The target is the DUF4351 domain-containing protein from Oscillatoria sp. FACHB-1406; the sequence used may be one domain of it. The binder is a nanobody, a single antibody domain that recognizes its partner mainly through three loops, CDR1 to CDR3. Every complex described here was modeled and every binding outcome predicted from it; nothing was measured, and whether any of these designs truly binds is unknown. Both chains are numbered sequentially from their first residue.

Target sequence: MFESALLEVVETVETETEQSEVEKRLQEGQRKQRQEDILRILEVRFNEVPRQLRERIGAIEDLEVLGTLLIQAVTAQSLDVFESIFYN

Starting nanobody sequence: EVQLVESGGGLVQAGGSLRLFCAASGFTVSRAFMAWLRQAPGKRREWVALILGNGITAYADSVKDRFTISRDNAKNTVSLQMNSLKPEDTAIYFCARFGTGGPDLWGQGTQVTVSS

Predicted structure:
Amino acid sequence: MFESALLEVVETVETETEQSEVEKRLQEGQRKQRQEDILRILEVRFNEVPRQLRERIGAIEDLEVLGTLLIQAVTAQSLDVFESIFYN
Amino acid sequence: EVQLVESGGGLVQAGGSLRLFCAASGFTVSRAFMAWLRQAPGKRREWVALILGNGITAYADSVKDRFTISRDNAKNTVSLQMNSLKPEDTAIYFCARFGTGGPDLWGQGTQVTVSS
């Protein structure tokens, strides 16, 4: 009885740890995909991504911020408008 | 062998419609970032439409509501439906795959000519 309960607790903790590592890898993949898609959109629309802007986008880890930037990369009227997000 | 081949161009009267096709080989379009661009004689190449790997699309203001980009994963093609065509749409249309540093694969282009 006690040995079975202890084994179940250990297996549950190990399973939860493995799920946490999978979630971390999935979030990192989403981050990179959003960063890359932002850059691709800017290359299509504006034919350029200045080095400083590329570095700023590559440094953003917050998925919600990257999601907002993705929408703005599609909707901003100019590269200057898009860049203005970083200066205020 | 990785390549893009455009087709479907031609001569059409103003107000008419045309559908362009871009056939990919050597890679799958289902996850690729694809775009249509065009170049009129003596002008800079300009973007027309894009489609992300997740299916999000965007259009240049000059073609919005008239053109539709789509992907057919079974045929491994990207297409551009062009409605309400204007003489200003006359150009060579190119299909391209985009990486983070710009286009990394181009088709040969297909001519679209819109007569008044």

In its modeled pose, the starting design sat on a mostly helical surface of the target. Target Val44 lay near the center, in contact with binder residues Phe33 and Ala35 of CDR1, Trp47 of the framework, Leu50 of CDR2 and Phe98 of CDR3. Phe33 also covered target Arg40 and Ile41, and Trp47 reached Arg45. In CDR2, Leu52 lay against target Asp37 and Ile41, while Ala58 touched Val74. In CDR3, the backbone of Phe98 hydrogen-bonded to target Arg40 as its ring met Glu43 and Val44. Thr100 packed against Glu36, Leu39 and Arg40, and its backbone hydrogen-bonded to Arg54. The surface was thus a greasy strip bordered by charged side chains. Each mutant below was compared with the working design, the best found up to that point.

## Gly101Lys with Gly102Val

Gly101Lys and Gly102Val vs. the working design: a large predicted advantage to the working design, which was kept. Both glycines sat in CDR3, where Gly101 made slight contact with target Glu43 and Arg54, and Gly102 with Glu43. With both replaced, the model found no dependable placement on the target. Lysine brought positive charge near Arg54, a possible handicap, but the pair cannot be separated here.

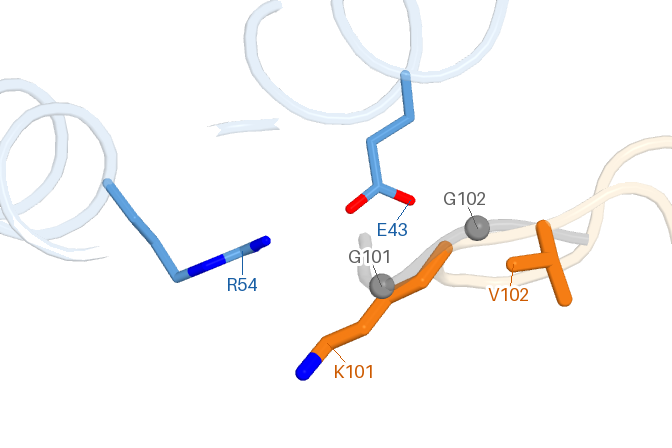
Gly101Lys and Gly102Val near target Glu43 and Arg54, with the old side chains gray, the new ones orange and the target's residues blue. Here and below, any dashes link polar atoms that lie close in one sampled model; the text counts only contacts that most of the models share.

## Phe33Tyr with Ala58Asn

With Phe33Tyr and Ala58Asn in the binder, the mutant was predicted to be a far poorer binder than the working design, which stood. Phe33 had packed on target Arg40, Ile41 and Val44, and Ala58 on Val74. Neither contact could be read with confidence afterward. Both replacements put polar groups beside greasy target residues, which may have counted against them, though their shares remain unknown.

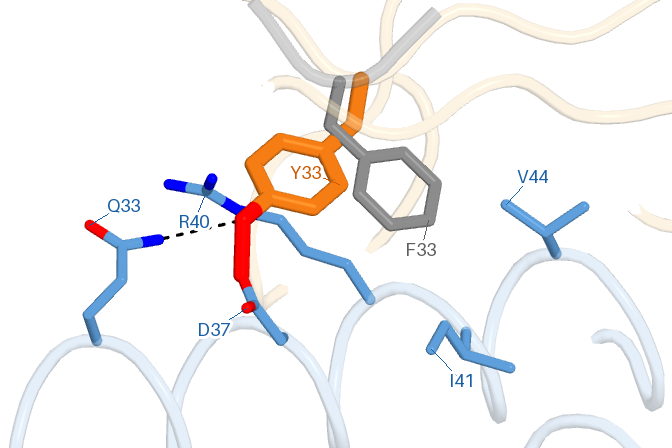
Phe33Tyr, with target Gln33, Asp37, Arg40, Ile41 and Val44.

## Phe98Leu

Against the target, the Phe98Leu mutant was predicted to perform far worse than the working design, which was retained. Phe98, in CDR3, had laid its ring on target Glu43 and Val44 while its backbone hydrogen-bonded to Arg40. Leucine is also greasy, yet the modeled complex lost its defined arrangement. A likely reason is the loss of the flat aromatic ring.

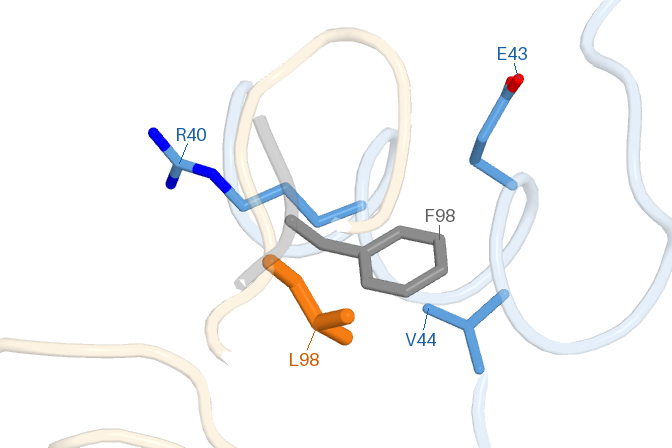
Phe98Leu, with target Arg40, Glu43 and Val44.

## Phe33Ser

Phe33Ser, in CDR1, was predicted to hurt binding plainly, so the working design did not change. The small, polar serine kept only a slight touch on target Arg40, where phenylalanine had covered Arg40, Ile41 and Val44. Elsewhere, binder Asn54 gained a hydrogen bond to target Asp37, but the backbone bond from Phe98 to Arg40 disappeared. The lost greasy surface probably outweighed the new polar contact.

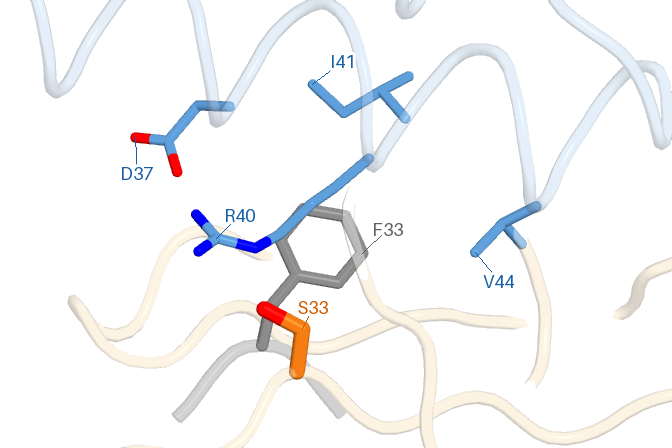
Phe33Ser, with target Asp37, Arg40, Ile41 and Val44.

## Leu50Gly

Leu50Gly vs. the working design: the predicted advantage went heavily to the working design, which was carried forward. Leu50, in CDR2, had packed on target Val44. Glycine has no side chain with which to fill that space, and no reliable pose emerged. The result suggests that greasy bulk mattered at this position.

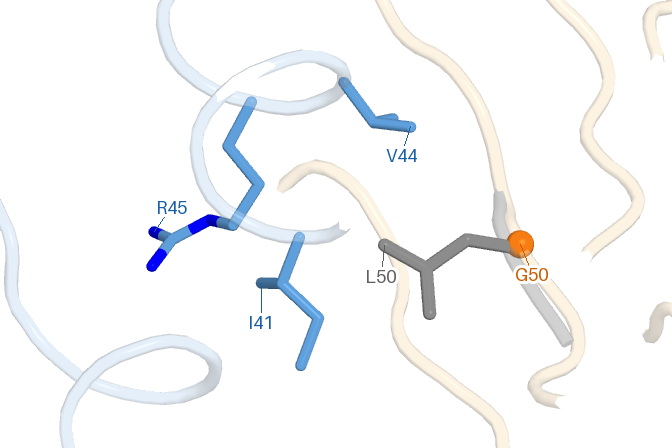
Leu50Gly laid onto the earlier design's pose, with target Ile41, Val44 and Arg45.

## Phe98Ile with Gly102Ala

With Phe98Ile and Gly102Ala in the binder, the expected result was a far poorer binder than the working design, which remained in place. Phe98 had supplied ring contacts to target Glu43 and Val44 and a backbone hydrogen bond to Arg40; Gly102 had only grazed Glu43. The mutant's pose was too uncertain to show what replaced them. Isoleucine, like leucine, lacks an aromatic ring, but Gly102Ala may have contributed to the loss.

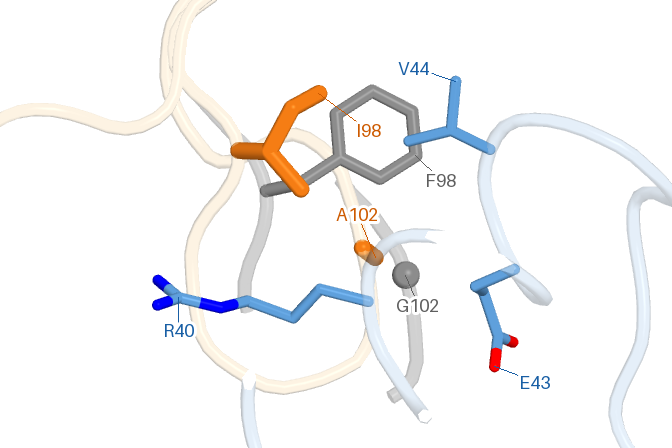
Phe98Ile and Gly102Ala, with target Arg40, Glu43 and Val44.

## Leu52Ile with Thr100Glu

Against the target, the Leu52Ile and Thr100Glu mutant was predicted to perform worse than the working design, which was not replaced. In CDR2, Ile52 kept target Asp37 but exchanged Ile41 for Leu70. In CDR3, Glu100 retained only light contact with Arg40, Glu43 and Arg54, losing threonine's packing and its backbone hydrogen bond to Arg54. Binder Ile56 gained Leu70 and the Gly99 backbone bonded to Arg40, but Ala35 lost Val44 and Phe98 lost its backbone bond. Glutamate's negative charge near target Glu43 may have been unfavorable; the two replacements were not tested apart.

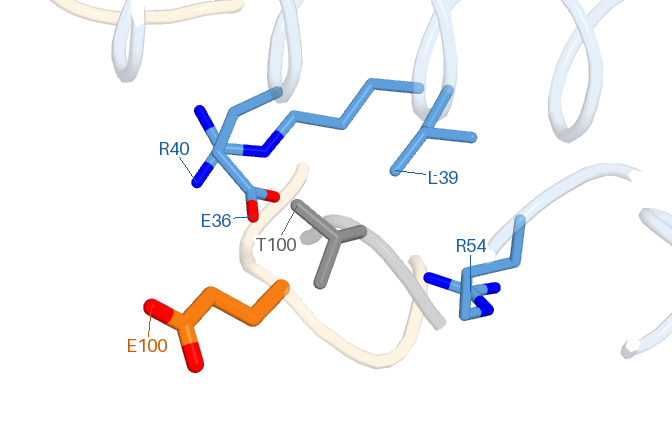
Thr100Glu, with target Glu36, Leu39, Arg40 and Arg54.

## Gly99Leu

Gly99Leu, in CDR3, was also predicted to hurt binding, and the working design was kept. Gly99 had only brushed target Arg40, and Leu99 did the same. The added greasy bulk therefore earned no clear new contact. The listed contacts do not explain why the prediction fell.

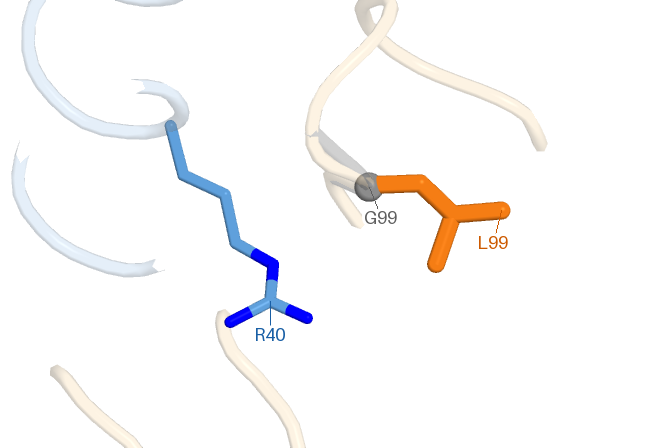
Gly99Leu beside target Arg40.

## Gly99Ile

Gly99Ile vs. the working design: a predicted advantage to the working design, which held its place. Ile99 still made only slight contact with target Arg40. Its neighbor Thr100, however, lost its packing on Glu36 and Arg40 and its backbone hydrogen bond to Arg54. The bulkier side chain may have disturbed this neighboring stretch of CDR3.

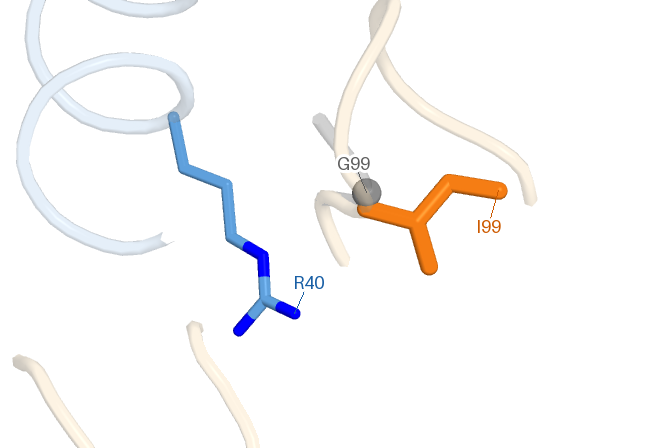
Gly99Ile beside target Arg40.

## Gly102Asn

With Gly102Asn in the binder, the mutant was likely a far poorer binder than the working design, which was retained. Gly102 had barely met target Glu43, so little direct contact was at stake. Even so, the model gave no trustworthy placement for the asparagine version. The added side chain may not have been tolerated in this part of CDR3, but the contacts alone cannot establish that.

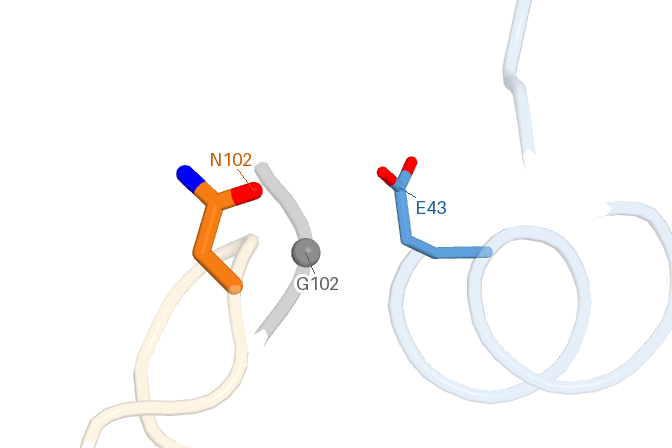
Gly102Asn near target Glu43.

## Gly99Asp with Thr100Val

Against the target, the Gly99Asp and Thr100Val mutant was predicted to perform worse than the working design, which continued unchanged. Asp99 formed a salt bridge with target Arg40, a sensible pairing of opposite charges. Val100 kept its packing on Glu36 and Arg40 and its backbone hydrogen bond to Arg54, but lost Leu39. The salt bridge evidently did not secure a better prediction; which replacement cost more is unresolved.

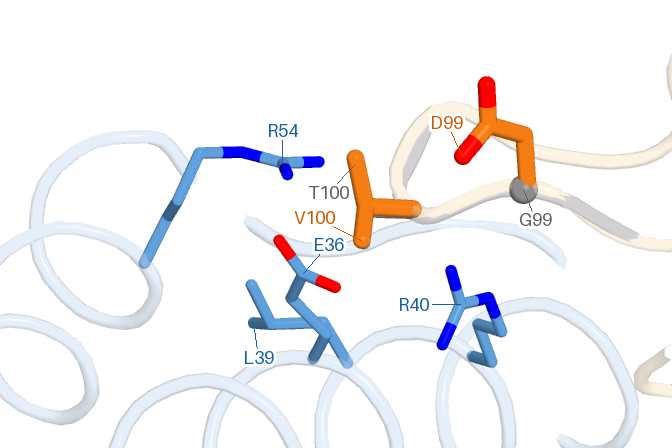
Gly99Asp and Thr100Val, with target Glu36, Leu39, Arg40 and Arg54.

## Phe98Tyr

Phe98Tyr, in CDR3, was predicted to help binding, and Tyr98 entered the working design. Its ring still packed on target Glu43 and Val44, and its backbone still hydrogen-bonded to Arg40. Tyrosine preserves the aromatic ring while adding a polar hydroxyl, which may suit the charged surroundings. The listed contacts were unchanged, however, and do not themselves account for the gain.

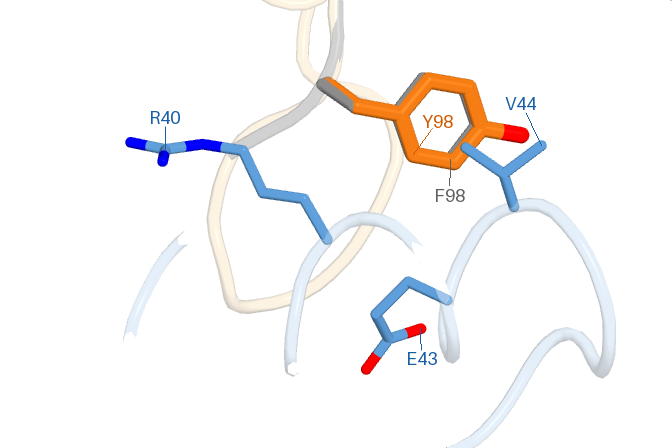
Phe98Tyr, with target Arg40, Glu43 and Val44.

## Phe33Trp

Phe33Trp vs. the working design: a large predicted advantage to the working design, which was left as it was. Phe33 had covered target Arg40, Ile41 and Val44. Tryptophan is also aromatic and greasy, but larger, and the modeled complex no longer had a dependable pose. The extra bulk may simply not have fitted.

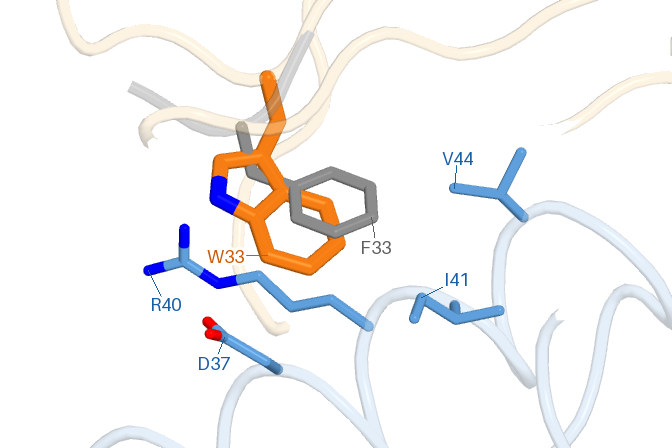
Phe33Trp, with target Asp37, Arg40, Ile41 and Val44.

## Thr100Ser

With Thr100Ser in the binder, the mutant was expected to be a poorer binder than the working design, which was kept. Ser100 preserved the backbone hydrogen bond to target Arg54 but lost threonine's packing on Glu36, Leu39 and Arg40. Binder Tyr98 gained packing on Arg40. Serine lacks threonine's methyl group, and that small loss of greasy surface is a plausible reason for the decline.

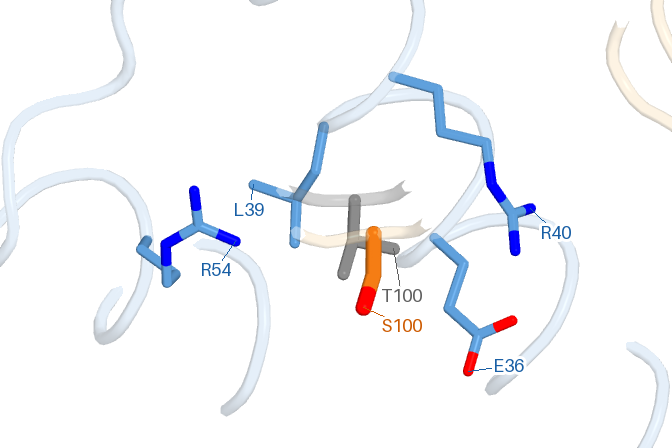
Thr100Ser, with target Glu36, Leu39, Arg40 and Arg54.

## Phe33Tyr

Against the target, the Phe33Tyr mutant, now without a change at Ala58, was predicted to perform far worse than the working design, which stayed in force. Tyr33 packed on target Glu36 and Arg40 and hydrogen-bonded to Asp37, but gave up Ile41 and Val44. Binder Ile56 gained Leu70, while Ala35 lost Val44, Tyr98 lost its backbone bond to Arg40 and Thr100 lost Glu36. The new polar contact probably did not repay the lost greasy packing.

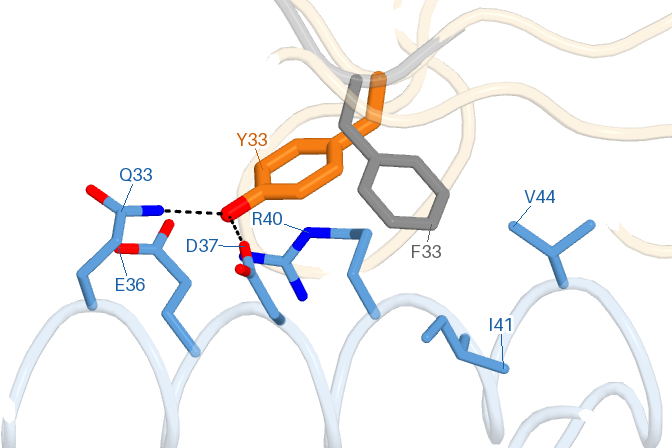
Phe33Tyr, with target Gln33, Glu36, Asp37, Arg40, Ile41 and Val44.

## Leu50Phe with Gly99Ile

The Leu50Phe and Gly99Ile pair was predicted to hurt binding, leaving the working design intact. Phe50 retained target Val44 and added Ile41, while Ile99 still only touched Arg40. Binder Ala58 lost its contact with Val74. Gly99Ile had already fared poorly alone in the earlier Phe98 background, so this result does not settle whether Phe50 itself was harmful.

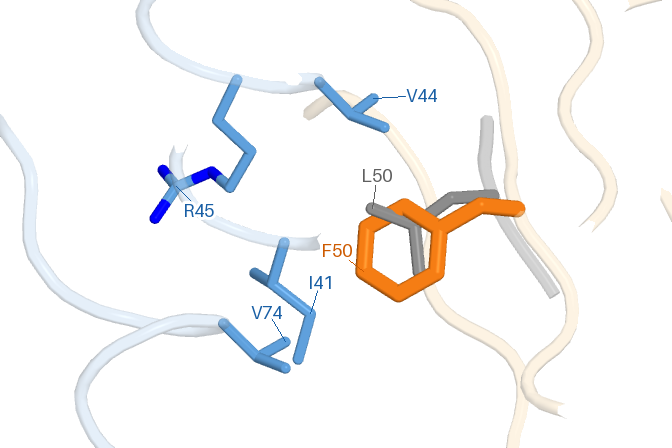
Leu50Phe, with target Ile41, Val44, Arg45 and Val74.

## Leu52Met with Gly101Arg

Leu52Met and Gly101Arg vs. the working design: a predicted advantage to the mutant, and both replacements were carried forward. In CDR2, Met52 kept target Asp37 and Ile41 and added Leu70. In CDR3, Arg101 packed on Arg54 despite the nearby like charge. The broader contact may have outweighed that repulsion, but neither replacement can claim the gain alone.

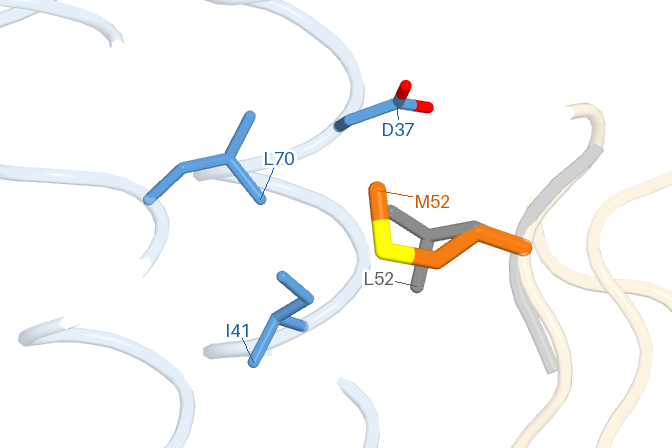
Leu52Met, with target Asp37, Ile41 and Leu70.

## Ala35Ser with Tyr98Phe

With Ala35Ser and Tyr98Phe in the binder, the mutant was likely a poorer binder than the working design, which was retained. Ser35 still packed on target Val44. Phe98 still met Glu43 and Val44 and kept its backbone bond to Arg40. The contacts offer no explanation. Loss of the tyrosine hydroxyl is consistent with the earlier gain from Phe98Tyr, but Ser35 may also have contributed.

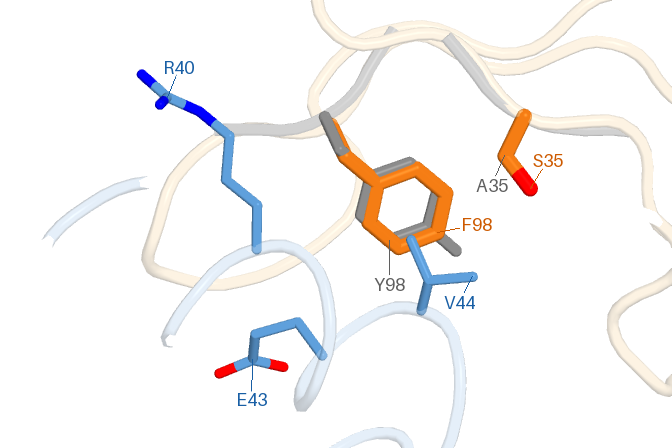
Ala35Ser and Tyr98Phe, with target Arg40, Glu43 and Val44.

## Phe33Tyr with Arg101Thr

Against the target, the Phe33Tyr and Arg101Thr mutant was predicted to perform far worse than the working design, which again stood. Phe33 had packed on target Arg40, Ile41 and Val44, and Arg101 on Arg54. No confident arrangement replaced them. The polar tyrosine is a likely contributor, given its poor showing alone, while the effect of Arg101Thr remains unknown.

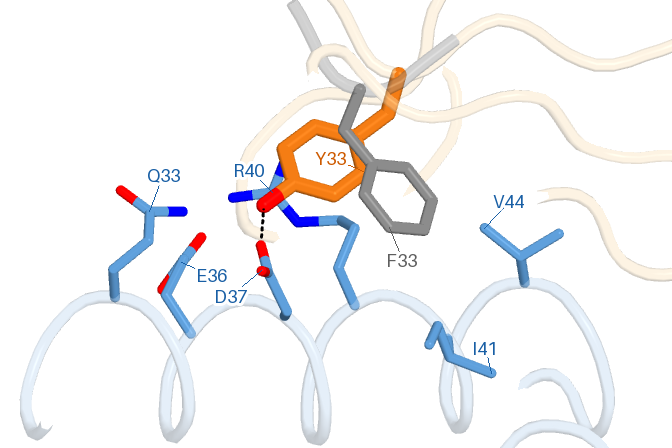
Phe33Tyr, with target Gln33, Glu36, Asp37, Arg40, Ile41 and Val44.

## The final design

The overall best design carried Leu52Met, Phe98Tyr and Gly101Arg, and was predicted to be a far better binder than the starting nanobody. Its modeled interface was confident and retained the original contacts around target Val44.

Final nanobody sequence: EVQLVESGGGLVQAGGSLRLFCAASGFTVSRAFMAWLRQAPGKRREWVALIMGNGITAYADSVKDRFTISRDNAKNTVSLQMNSLKPEDTAIYFCARYGTRGPDLWGQGTQVTVSS

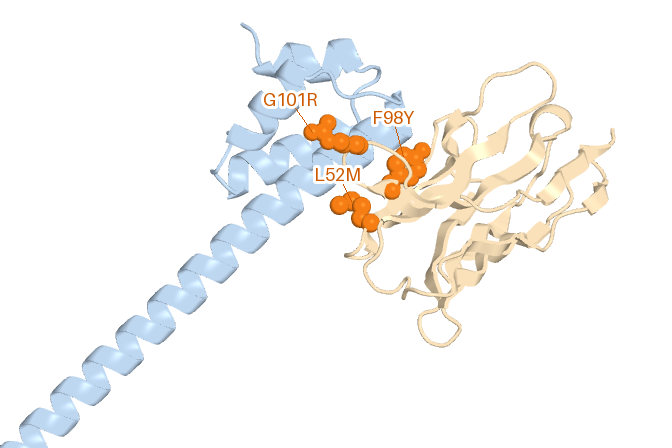
The whole final complex, with the target pale blue, the binder pale orange and the side chains that differ from the start shown as orange spheres.

## What this target wants from a binder

The predictions favor a greasy core around target Val44, framed by contacts to the neighboring charged residues. Binder position 33 carries much of that core: phenylalanine was preferred over serine, tryptophan and tyrosine, so greasy aromatic character and size both appear to matter. Position 50 favors leucine over glycine; phenylalanine there was tried only alongside another change. Ala35 and Trp47 also touch Val44, but no replacement was tested alone at either position.

At position 98, the predictions favor an aromatic ring, with tyrosine ahead of phenylalanine. Leucine alone fared far worse, and isoleucine did so in a pair. Position 100 favors threonine, which combines side-chain packing with a backbone hydrogen bond to target Arg54. Serine alone was less favored; glutamate and valine also fared worse, but in pairs.

Met52 and Arg101 belong to the best design, though their separate contributions are unknown. Glycine is the safer choice at positions 99 and 102: leucine and isoleucine each lowered the prediction at 99, and asparagine did so sharply at 102. Above all, the predictions advise against trading the greasy packing of Phe33 for a polar contact, and against assuming that an added hydrogen bond or salt bridge will improve the whole interface.